The target was a RelE/ParE family toxin from a type II toxin-antitoxin system (Terrabacteria group).

Target sequence: MRRVSFCEEARAEFDEALAFYTAERVSLGEAFVAAVESATQRAQRHPESAPVIRGRVRWMHVERFPFSVFYSLVDDSIRVLAVAHERRRPFYWFSRR

Starting nanobody (both chains numbered sequentially): QVQLQESGGGLVQAGGSLRLSCKASGIILRDIRTTWYRQAPGKERELVALINLGGHTGTVDSVKGRFTISRDNVQNTVYLEMNNLKPEDTAVYYCNALDFRRSRQYWGQGTQVTVSS

The predicted pose of the binder on its target:
Amino acid sequence: MRRVSFCEEARAEFDEALAFYTAERVSLGEAFVAAVESATQRAQRHPESAPVIRGRVRWMHVERFPFSVFYSLVDDSIRVLAVAHERRRPFYWFSRR
Amino acid sequence: QVQLQESGGGLVQAGGSLRLSCKASGIILRDIRTTWYRQAPGKERELVALINLGGHTGTVDSVKGRFTISRDNVQNTVYLEMNNLKPEDTAVYYCNALDFRRSRQYWGQGTQVTVSS
């Protein structure tokens, strides 16, 4: 299975969202973690099945949450560039590596 | 029942303009992400433009400056204004709505756009 890594900004976005949902209810935070993991697992299994958004970056919806995971395939690894709330400006993560 | 109805496609000469509409029933487009995709014969479906929950819009580079996406919350309709059309814009255009709460995507049946030289 391909390795998955998060850039620093994507890690921070994930941690911030997790903290937000956990403060509402611990089980909601747990559900968010599981949904993000499910999205990255789908990307690992079929990295090119998701639509290309801009350049070589693709996206996967985080089920039941208003978030998407944006990633690229780099040297047979999945690089997560953003864990983005759907209200954020499209392509704000464009310069991330 | 959720339904998306695309309209506004047709045959147009290069340099011309078209306005596509995606009218929704059974969901409120203000609360979801709406995306226009297109698919040319023999090619994979590709993203063209999107409008998100916050009303922010994005377009792919190949149509930037030529295509504009907008949403009318009263009519529950998303539009794709296409200007300076080129033969490479020829495709079936699809409206897609993503309902985050149900984790379901809904697709319209598509509308054909044909741009002649």
């Amino acid at each position: 299975m391909r390795r998955v890594s998060f850039c620093e900004e994507a890690r921070a976005e994930f941690d911030e969202a997790l903290a937000f949902y956990t403060a509402e209810r611990v089980s909601l935070g747990e559900a968010f973690v599981a949904a993000v993991e499910s999205a990255t697992q789908r990307a690992q299994r079929h990295p090119e099945s998701a639509p290309v958004i801009r350049g070589r970056v693709r996206w996967m919806h985080v089920e039941r949450f208003p978030f998407s995971v944006f990633y690229s395939l780099v040297d047979d690894s999945i690089r997560v560039l953003a864990v983005a709330h759907e209200r954020r400006r499209p392509f704000y993560w464009f310069s991330r590596r | 029942q959720v339904q998306l109805q695309e309209s506004g496609g047709g045959l147009v000469q290069a340099g011309g303009s078209l306005r596509l509409s995606c009218k929704a029933s059974g969901i409120i487009l203000r609360d979801i992400r709406t995306t226009w995709y297109r698919q040319a014969p023999g090619k994979e479906r590709e993203l063209v433009a999107l409008i998100n929950l916050g009303g922010h819009t994005g377009t792919v580079d190949s149509v930037k400056g030529r295509f504009t996406i907008s949403r009318d919350n009263v009519q529950n309709t998303v539009y794709l204004e296409m200007n300076n059309l080129k033969p490479e814009d020829t495709a079936v255009y699809y409206c897609n709505a993503l309902d985050f709460r149900r984790s379901r995507q809904y697709w319209g049946q598509g509308t054909q756009v044909t741009v002649s030289s």

All structures and outcomes here were computed, and none was tested experimentally.

## Candidate 1

L98Y+F100W+Q105D changed CDR3. Leu98 lay against target His61, Phe100 touched target His61, Pro66 and Glu86 and shared a backbone hydrogen bond with Arg64, and Gln105 had no steady contact. This binder was a stronger predicted hit than the start and became the incumbent.

Tyr98 stayed on target His61, Asp105 brushed it, and binder Arg33 now hydrogen-bonded to it. Trp100 kept the backbone bond and covered target Arg64, Phe65 and Pro66. Larger rings plausibly suited this surface, though no edit was isolated.

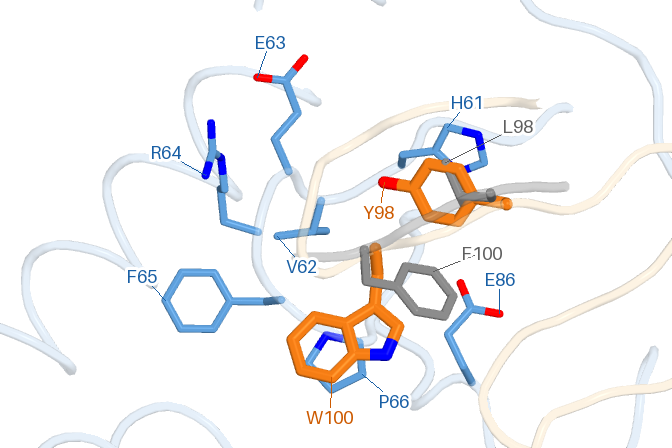
F100W and L98Y near target His61 and Arg64 to Pro66, with old side chains gray, new ones orange and target residues blue. Here and below, any dashes link polar atoms that lie close in one sampled model; the discussion ignores those that don't recur across predictions.

## Candidate 2

In L29F+H56Q+T59V, Leu29 had no steady contact, His56 in CDR2 rested on target Arg89 and Pro90, and Thr59 grazed target Phe91. Predicted affinity was roughly maintained, and the incumbent stayed.

Gln56 kept only target Arg89, while Phe29 and Val59 behaved like their predecessors. Hydrogen bonds gained and lost elsewhere may have cancelled out.

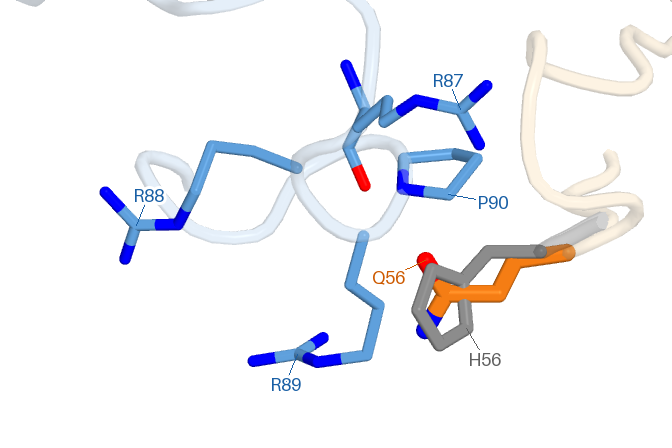
H56Q beside target Arg87 to Pro90.

## Candidate 3

R33Y+T59V+W100I included CDR1's Arg33, which lay on target Trp59, hydrogen-bonded to His61 and formed a salt bridge with Glu86. Thr59 skimmed target Phe91, and Trp100 covered target Arg64 to Pro66. The edits seemed to diminish predicted affinity sharply.

No reliable pose emerged. Tyrosine cannot supply the salt bridge, and isoleucine offers much less surface than tryptophan, so either could have been responsible.

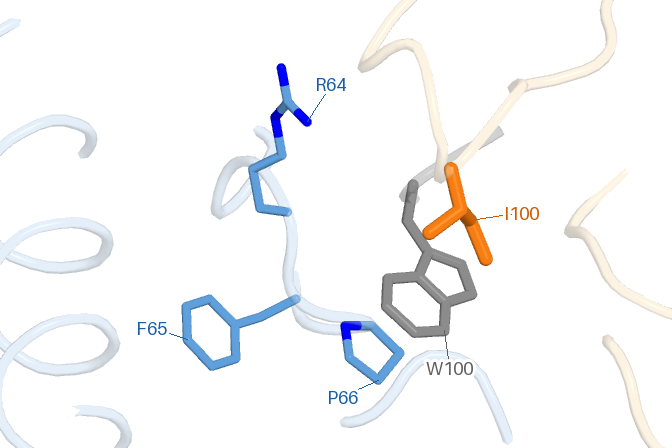
W100I laid onto the incumbent's pose, by target Arg64, Phe65 and Pro66.

## Candidate 4

L50Y+N52Y+G54E changed CDR2. Leu50 touched target Pro90, Asn52 hydrogen-bonded to the target backbone at Glu86, Arg87 and Arg88, and Gly54 grazed target Arg87. The set greatly impaired modelled binding.

The model could not place the binder confidently. A small amide can both donate and accept hydrogen bonds along a backbone, and tyrosine probably could not fit in its place.

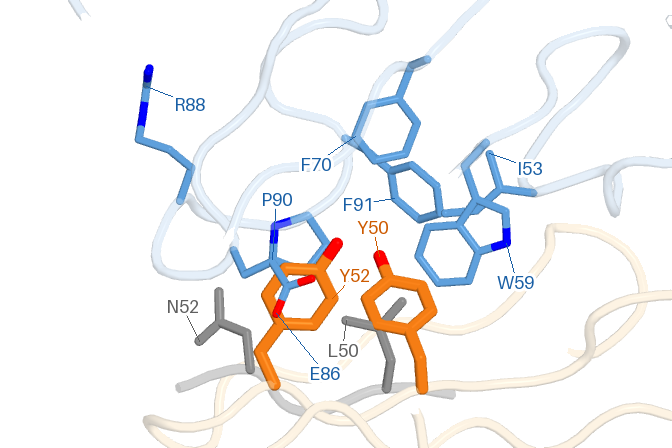
N52Y and L50Y near target Trp59, Glu86, Arg88 and Pro90.

## Candidate 5

L50F+L53F+G54P replaced Leu50 on target Pro90, Leu53 on target Glu86 and Arg87, and Gly54 at the edge of Arg87. For this variant, the predicted strength of binding shrank.

Phe50 reached target Ile53, Trp59, Pro90 and Phe91, and Pro54 met Arg87. However, Phe53 hardly touched the target, and binder Asn52 lost its bonds to the Arg87 and Arg88 backbone. Extra hydrophobic contact apparently did not repay a disturbed CDR2.

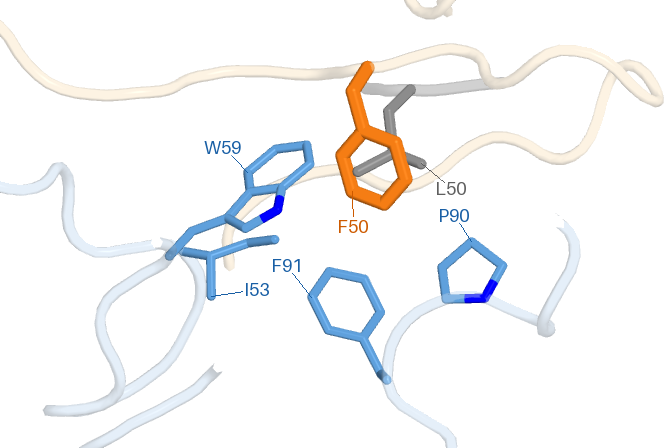
L50F among target Ile53, Trp59, Pro90 and Phe91.

## Candidate 6

L50V+G54P+S103G altered Leu50, on target Pro90, Gly54, near target Arg87, and CDR3's Ser103, which touched target Glu63 and hydrogen-bonded to the Arg64 backbone. The model suggested that this binder may well bind less avidly than the incumbent.

Val50 kept target Pro90 and Pro54 met Arg87, but Gly103 had no hydroxyl for the bond. Binder Arg33 and Asn52 also lost their salt bridge and hydrogen bond to target Glu86. These polar losses probably mattered.

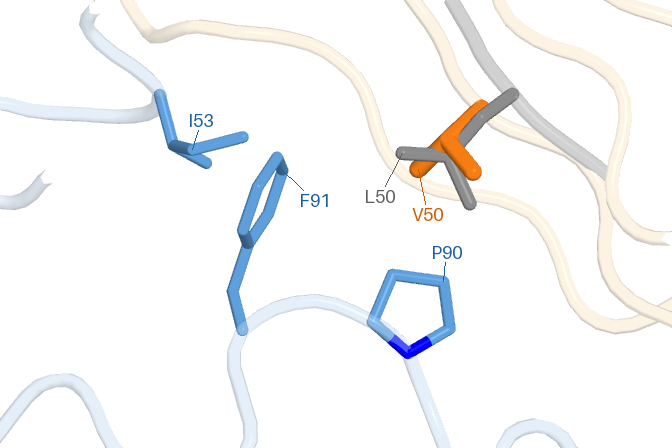
L50V near target Ile53, Pro90 and Phe91.

## Candidate 7

N52D+G54Y+R101D changed Asn52, bonded to the backbone of target Glu86 to Arg88, along with Gly54 and Arg101, which brushed target Arg87 and Arg64 respectively. This binder was a far weaker predicted hit than the incumbent.

Its pose was uncertain. Aspartate matches asparagine in size but cannot donate side-chain hydrogen bonds, and it would sit near acidic target Glu86. Tyr54's bulk was another suspect.

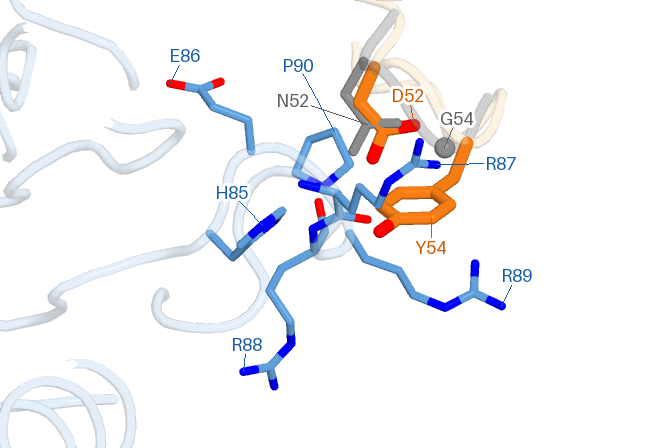
N52D and G54Y laid onto the incumbent's pose, along target His85 to Pro90.

## Candidate 8

R33Q+Y98I+W100P replaced Arg33 (on target Trp59, His61 and Glu86), Tyr98 (on target His61) and Trp100 (on target Arg64 to Pro66). Predicted affinity worsened greatly.

No dependable pose was found. The set removed a positive charge and both aromatic side chains, and proline also lacks a backbone NH, so several explanations were possible.

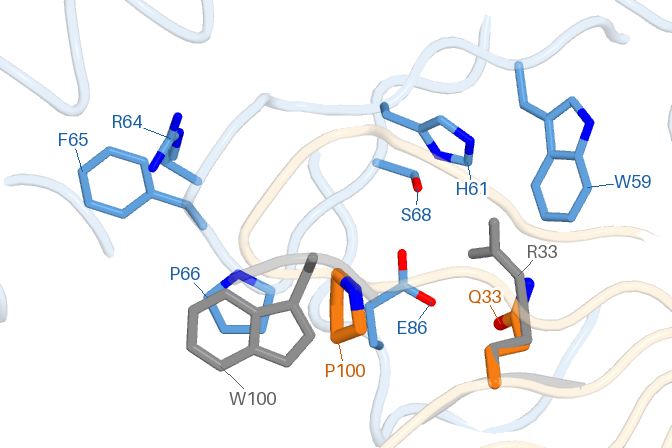
W100P and R33Q laid onto the incumbent's pose, near target Trp59, His61, Arg64 and Glu86.

## Candidate 9

In L29F+G54A+T59V, Leu29 had no steady contact, while Gly54 and Thr59 only skimmed target Arg87 and Phe91. The edits seemed to enhance predicted affinity, and this became the incumbent.

Ala54 settled against target Arg87, and binder Leu50 gained target Phe91. Contacts at Phe29 and Val59 were unchanged. Those two edits had also appeared in the neutral candidate 2, which pointed to Ala54 without proving it. A methyl group may have added contact without proline's backbone restriction.

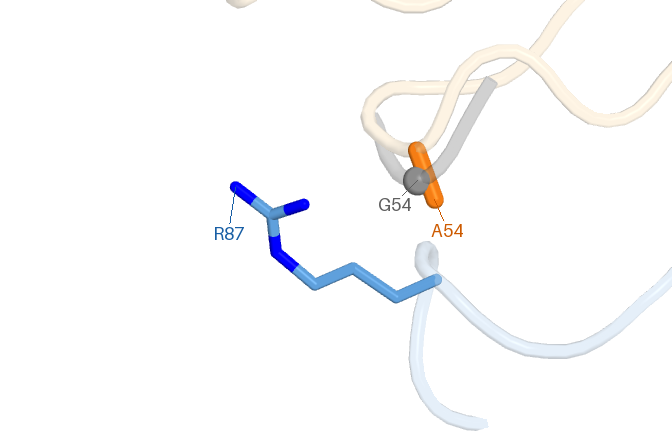
G54A beside target Arg87.

## Candidate 10

L50V+L53K+W100R replaced Leu50 on target Pro90 and Phe91, Leu53 on target Glu86 and Arg87, and Trp100 on target Arg64 to Pro66. The combination badly impaired predicted binding.

Val50 kept its contacts, and both Lys53 and Arg100 formed salt bridges with target Glu86. Meanwhile binder Arg33 lost its own bridge, and Asn52 its bond to the Glu86 backbone. The added cations may have competed for one carboxylate amid the target's arginines.

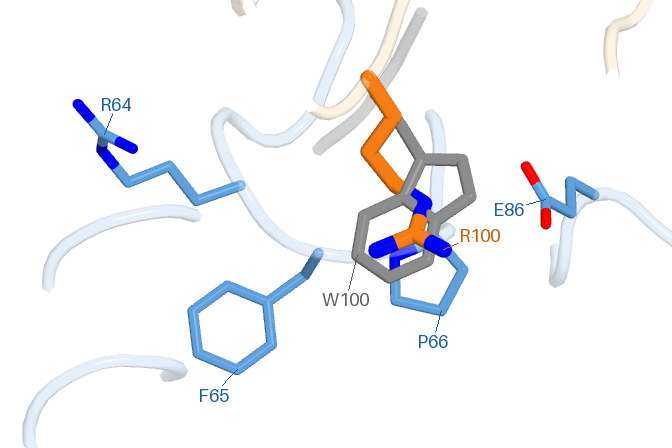
W100R near target Arg64, Phe65, Pro66 and Glu86.

## Candidate 11

R33H+Y98K+R101K changed Arg33, the partner of target Trp59, His61 and Glu86, plus Tyr98 on target His61 and Arg101 at the edge of target Arg64. The computed strength of binding shrank drastically.

The binder could not be placed with confidence. Histidine is shorter than arginine and mostly neutral, so it probably could not bridge to target Glu86. Losing the Tyr98 ring may have compounded that.

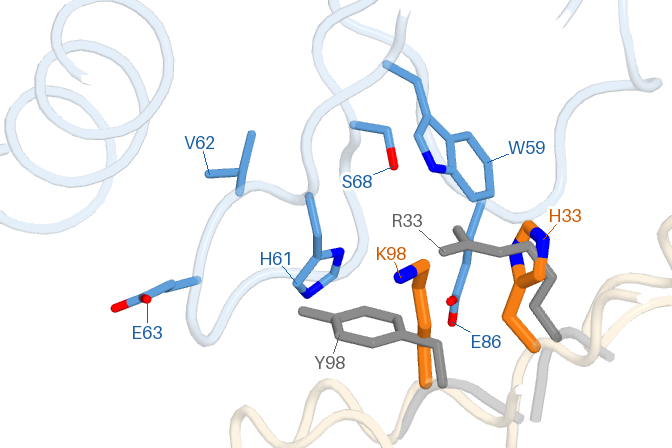
R33H and Y98K near target Trp59, His61 and Glu86.

## Candidate 12

V59T+Y98L+W100F restored three starting residues. Val59 had grazed target Phe91, Tyr98 had rested on target His61, and Trp100 had covered target Arg64 to Pro66. The model expected much less avid binding.

Thr59 and Leu98 kept the same partners, but Phe100 missed target Arg64, and binder Arg33 lost its bond to target His61. This supported the idea that the larger CDR3 rings had helped in candidate 1.

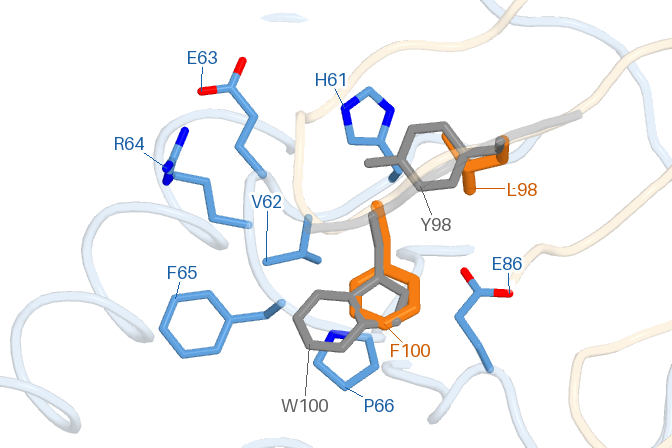
W100F and Y98L by target His61 to Pro66.

## Candidate 13

A54G+S103E+D105S replaced Ala54 on target Arg87, Ser103 on target Glu63 and the Arg64 backbone, and Asp105 at the fringe of target His61. This binder was a much weaker predicted hit than the incumbent.

No trustworthy pose resulted. Gly54 had been tolerated earlier, so suspicion fell on CDR3, where Glu103 would put a negative charge beside target Glu63.

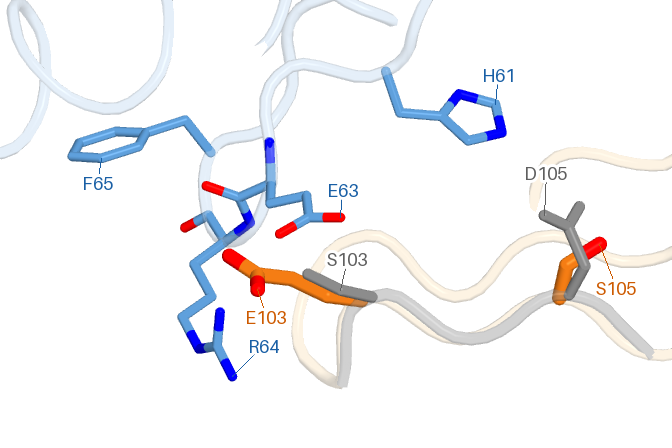
S103E and D105S laid onto the incumbent's pose, near target His61, Glu63 and Arg64.

## Candidate 14

R33Y+L53W+R101D changed Arg33 and Leu53, which both engaged target Glu86 among other residues, and Arg101, which brushed target Arg64. Predicted affinity worsened sharply.

The pose was unresolved, as with every replacement of Arg33. The missing salt bridge was a likely cause, though Trp53 might also have crowded the target loop.

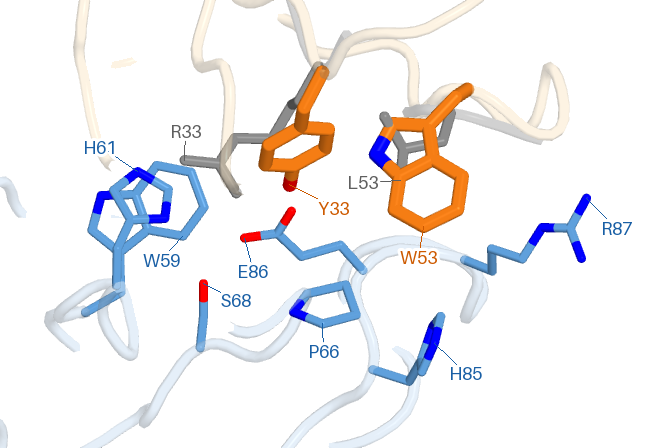
L53W and R33Y near target Trp59, His61, Glu86 and Arg87.

## Candidate 15

H56Y+Y98F+W100F replaced His56, hydrogen-bonded to target Arg89, Tyr98 on target His61, and Trp100 on target Arg64 to Pro66. These edits seemed to diminish modelled affinity greatly.

Tyr56 touched target Arg89 and Pro90 without the bond, Phe98 stayed on His61, and Phe100 met Phe65 and Pro66 while bonding to the Arg64 backbone. Binder Asn52 lost its bond to target Arg87. These modest shifts did not fully explain the drop, but aromatic character alone appeared insufficient.

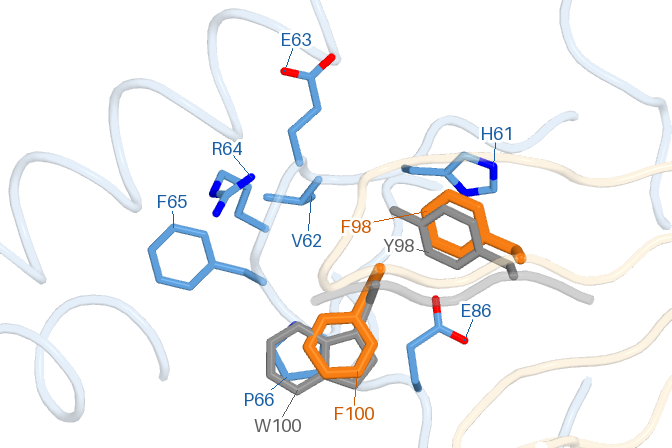
W100F and Y98F by target His61 to Pro66.

## Candidate 16

H56L+Y98L+R101P changed His56, bonded to target Arg89, Tyr98, on target His61, and Arg101, just reaching target Arg64. The set severely impaired predicted binding.

Leu56 touched target Arg89 without a hydrogen bond, and Pro101 gained a backbone bond to target Arg64. Leu98 stayed on target His61, but binder Arg33 lost its bond there, as in candidate 12. A ring at 98 may help hold that arrangement together.

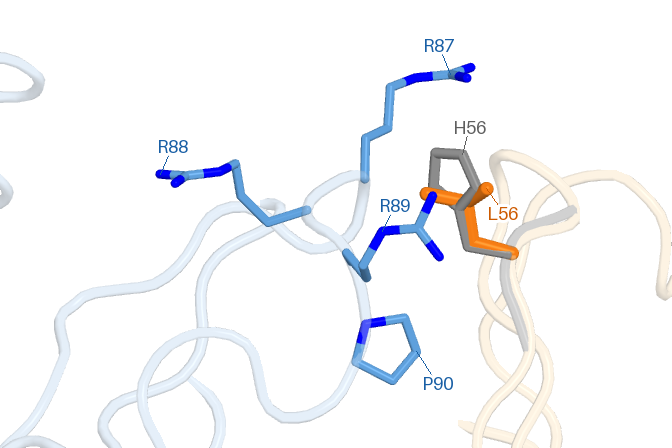
H56L beside target Arg87 to Pro90.

## Candidate 17

In I32V+H56Q+T57L, CDR1's Ile32 had no steady contact, His56 was bonded to target Arg89, and Thr57 skimmed target Pro90. The predicted strength of binding grew, making this the incumbent.

Gln56 lay on target Arg89 without the bond, and contacts at Val32 and Leu57 were unchanged, so local contacts did not explain the gain. Elsewhere, binder Arg33 and Tyr37 gained hydrogen bonds to target Ser68 and Trp59, and binder Glu44 bridged to target Arg58. These had also appeared in candidates that did not improve.

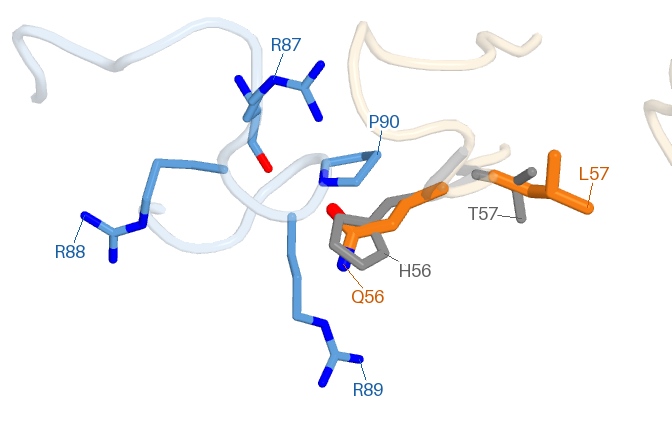
H56Q and T57L along target Arg87 to Pro90.

## Candidate 18

L50M+L57E+G58R replaced Leu50, on target Trp59, Pro90 and Phe91, and Leu57 and Gly58, both at the edge of that patch. By the model's estimate, this binder may well bind less avidly than the incumbent.

Arg58 lay on target Pro90 and Phe91 and bonded to the Pro90 backbone. However, Met50 missed target Phe91, Glu57 had no steady contact, and binder Arg33 lost target Ser68. Leucine's shape may have fitted the patch better.

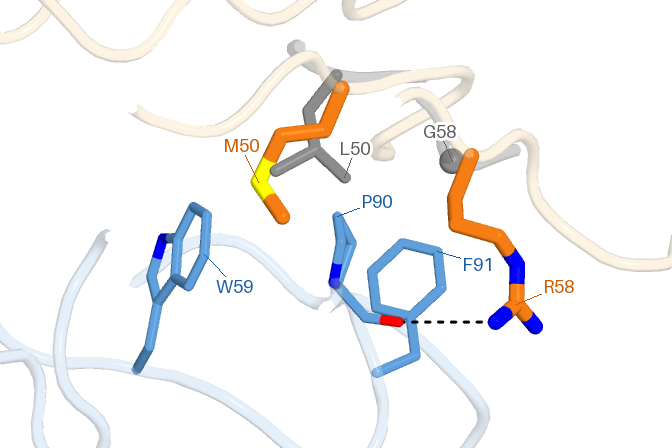
L50M and G58R near target Trp59, Pro90 and Phe91.

## Candidate 19

L53A+W100F+D105Q changed Leu53, which lay on target Glu86 and shared a backbone bond with it, Trp100 on target Arg64 to Pro66, and Asp105, now hydrogen-bonded to target His61. This binder was a far weaker predicted hit than the incumbent.

Ala53 and Gln105 barely reached their partners, and Phe100 touched only target Pro66 and Glu86. Loosening both CDR2 and CDR3 probably accounted for the fall.

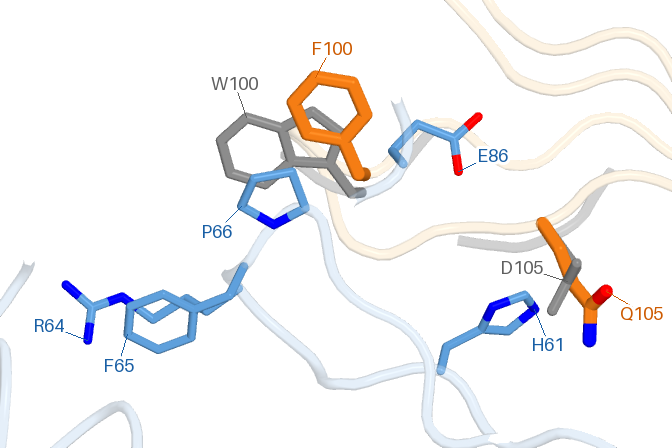
W100F and D105Q near target His61, Arg64 to Pro66 and Glu86.

## The overall best design

Candidate 17 came out best, with a confidently modelled interface and far better predicted binding than the start. It carried L29F+I32V+G54A+H56Q+T57L+T59V+L98Y+F100W+Q105D.

Final sequence: QVQLQESGGGLVQAGGSLRLSCKASGIIFRDVRTTWYRQAPGKERELVALINLAGQLGVVDSVKGRFTISRDNVQNTVYLEMNNLKPEDTAVYYCNAYDWRRSRDYWGQGTQVTVSS

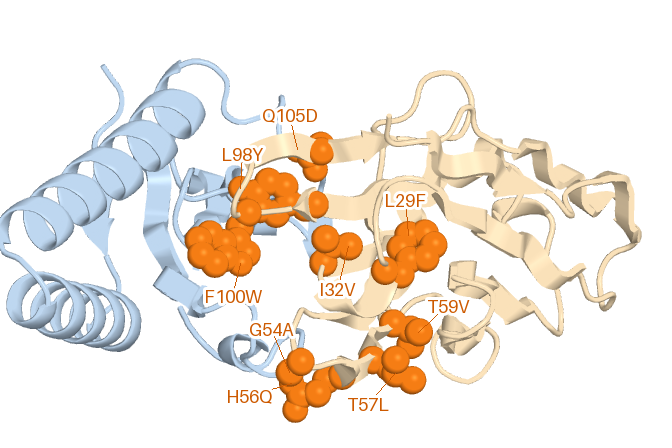
The final complex, with the target pale blue, the binder pale orange and changed side chains as orange spheres.

## What the target wants

The predictions favored arginine at binder position 33, reaching target Trp59, His61, Ser68 and Glu86, and asparagine at 52, bonded to the Arg87 and Arg88 backbone. Around these, they favored leucine at 50 on target Trp59, Pro90 and Phe91, leucine at 53 on Glu86, and a small alanine at 54 on Arg87. Polar glutamine or histidine suited position 56, beside target Arg89.

In CDR3, they favored Tyr98 and Asp105 at target His61, broad Trp100 over target Arg64 to Pro66, and Ser103 bonded to the Arg64 backbone. The binder's framework also took part, with Tyr37 and Leu47 on target Trp59, and Glu44 and Asp61 pairing with target Arg58 and Arg54.

The predictions disfavored replacing binder Arg33 or Asn52, shrinking the CDR3 rings, putting bulky residues or proline at 52 to 54, crowding target Glu86 with extra cations, and placing an acid beside target Glu63. Because edits always came in groups, each preference remains an inference.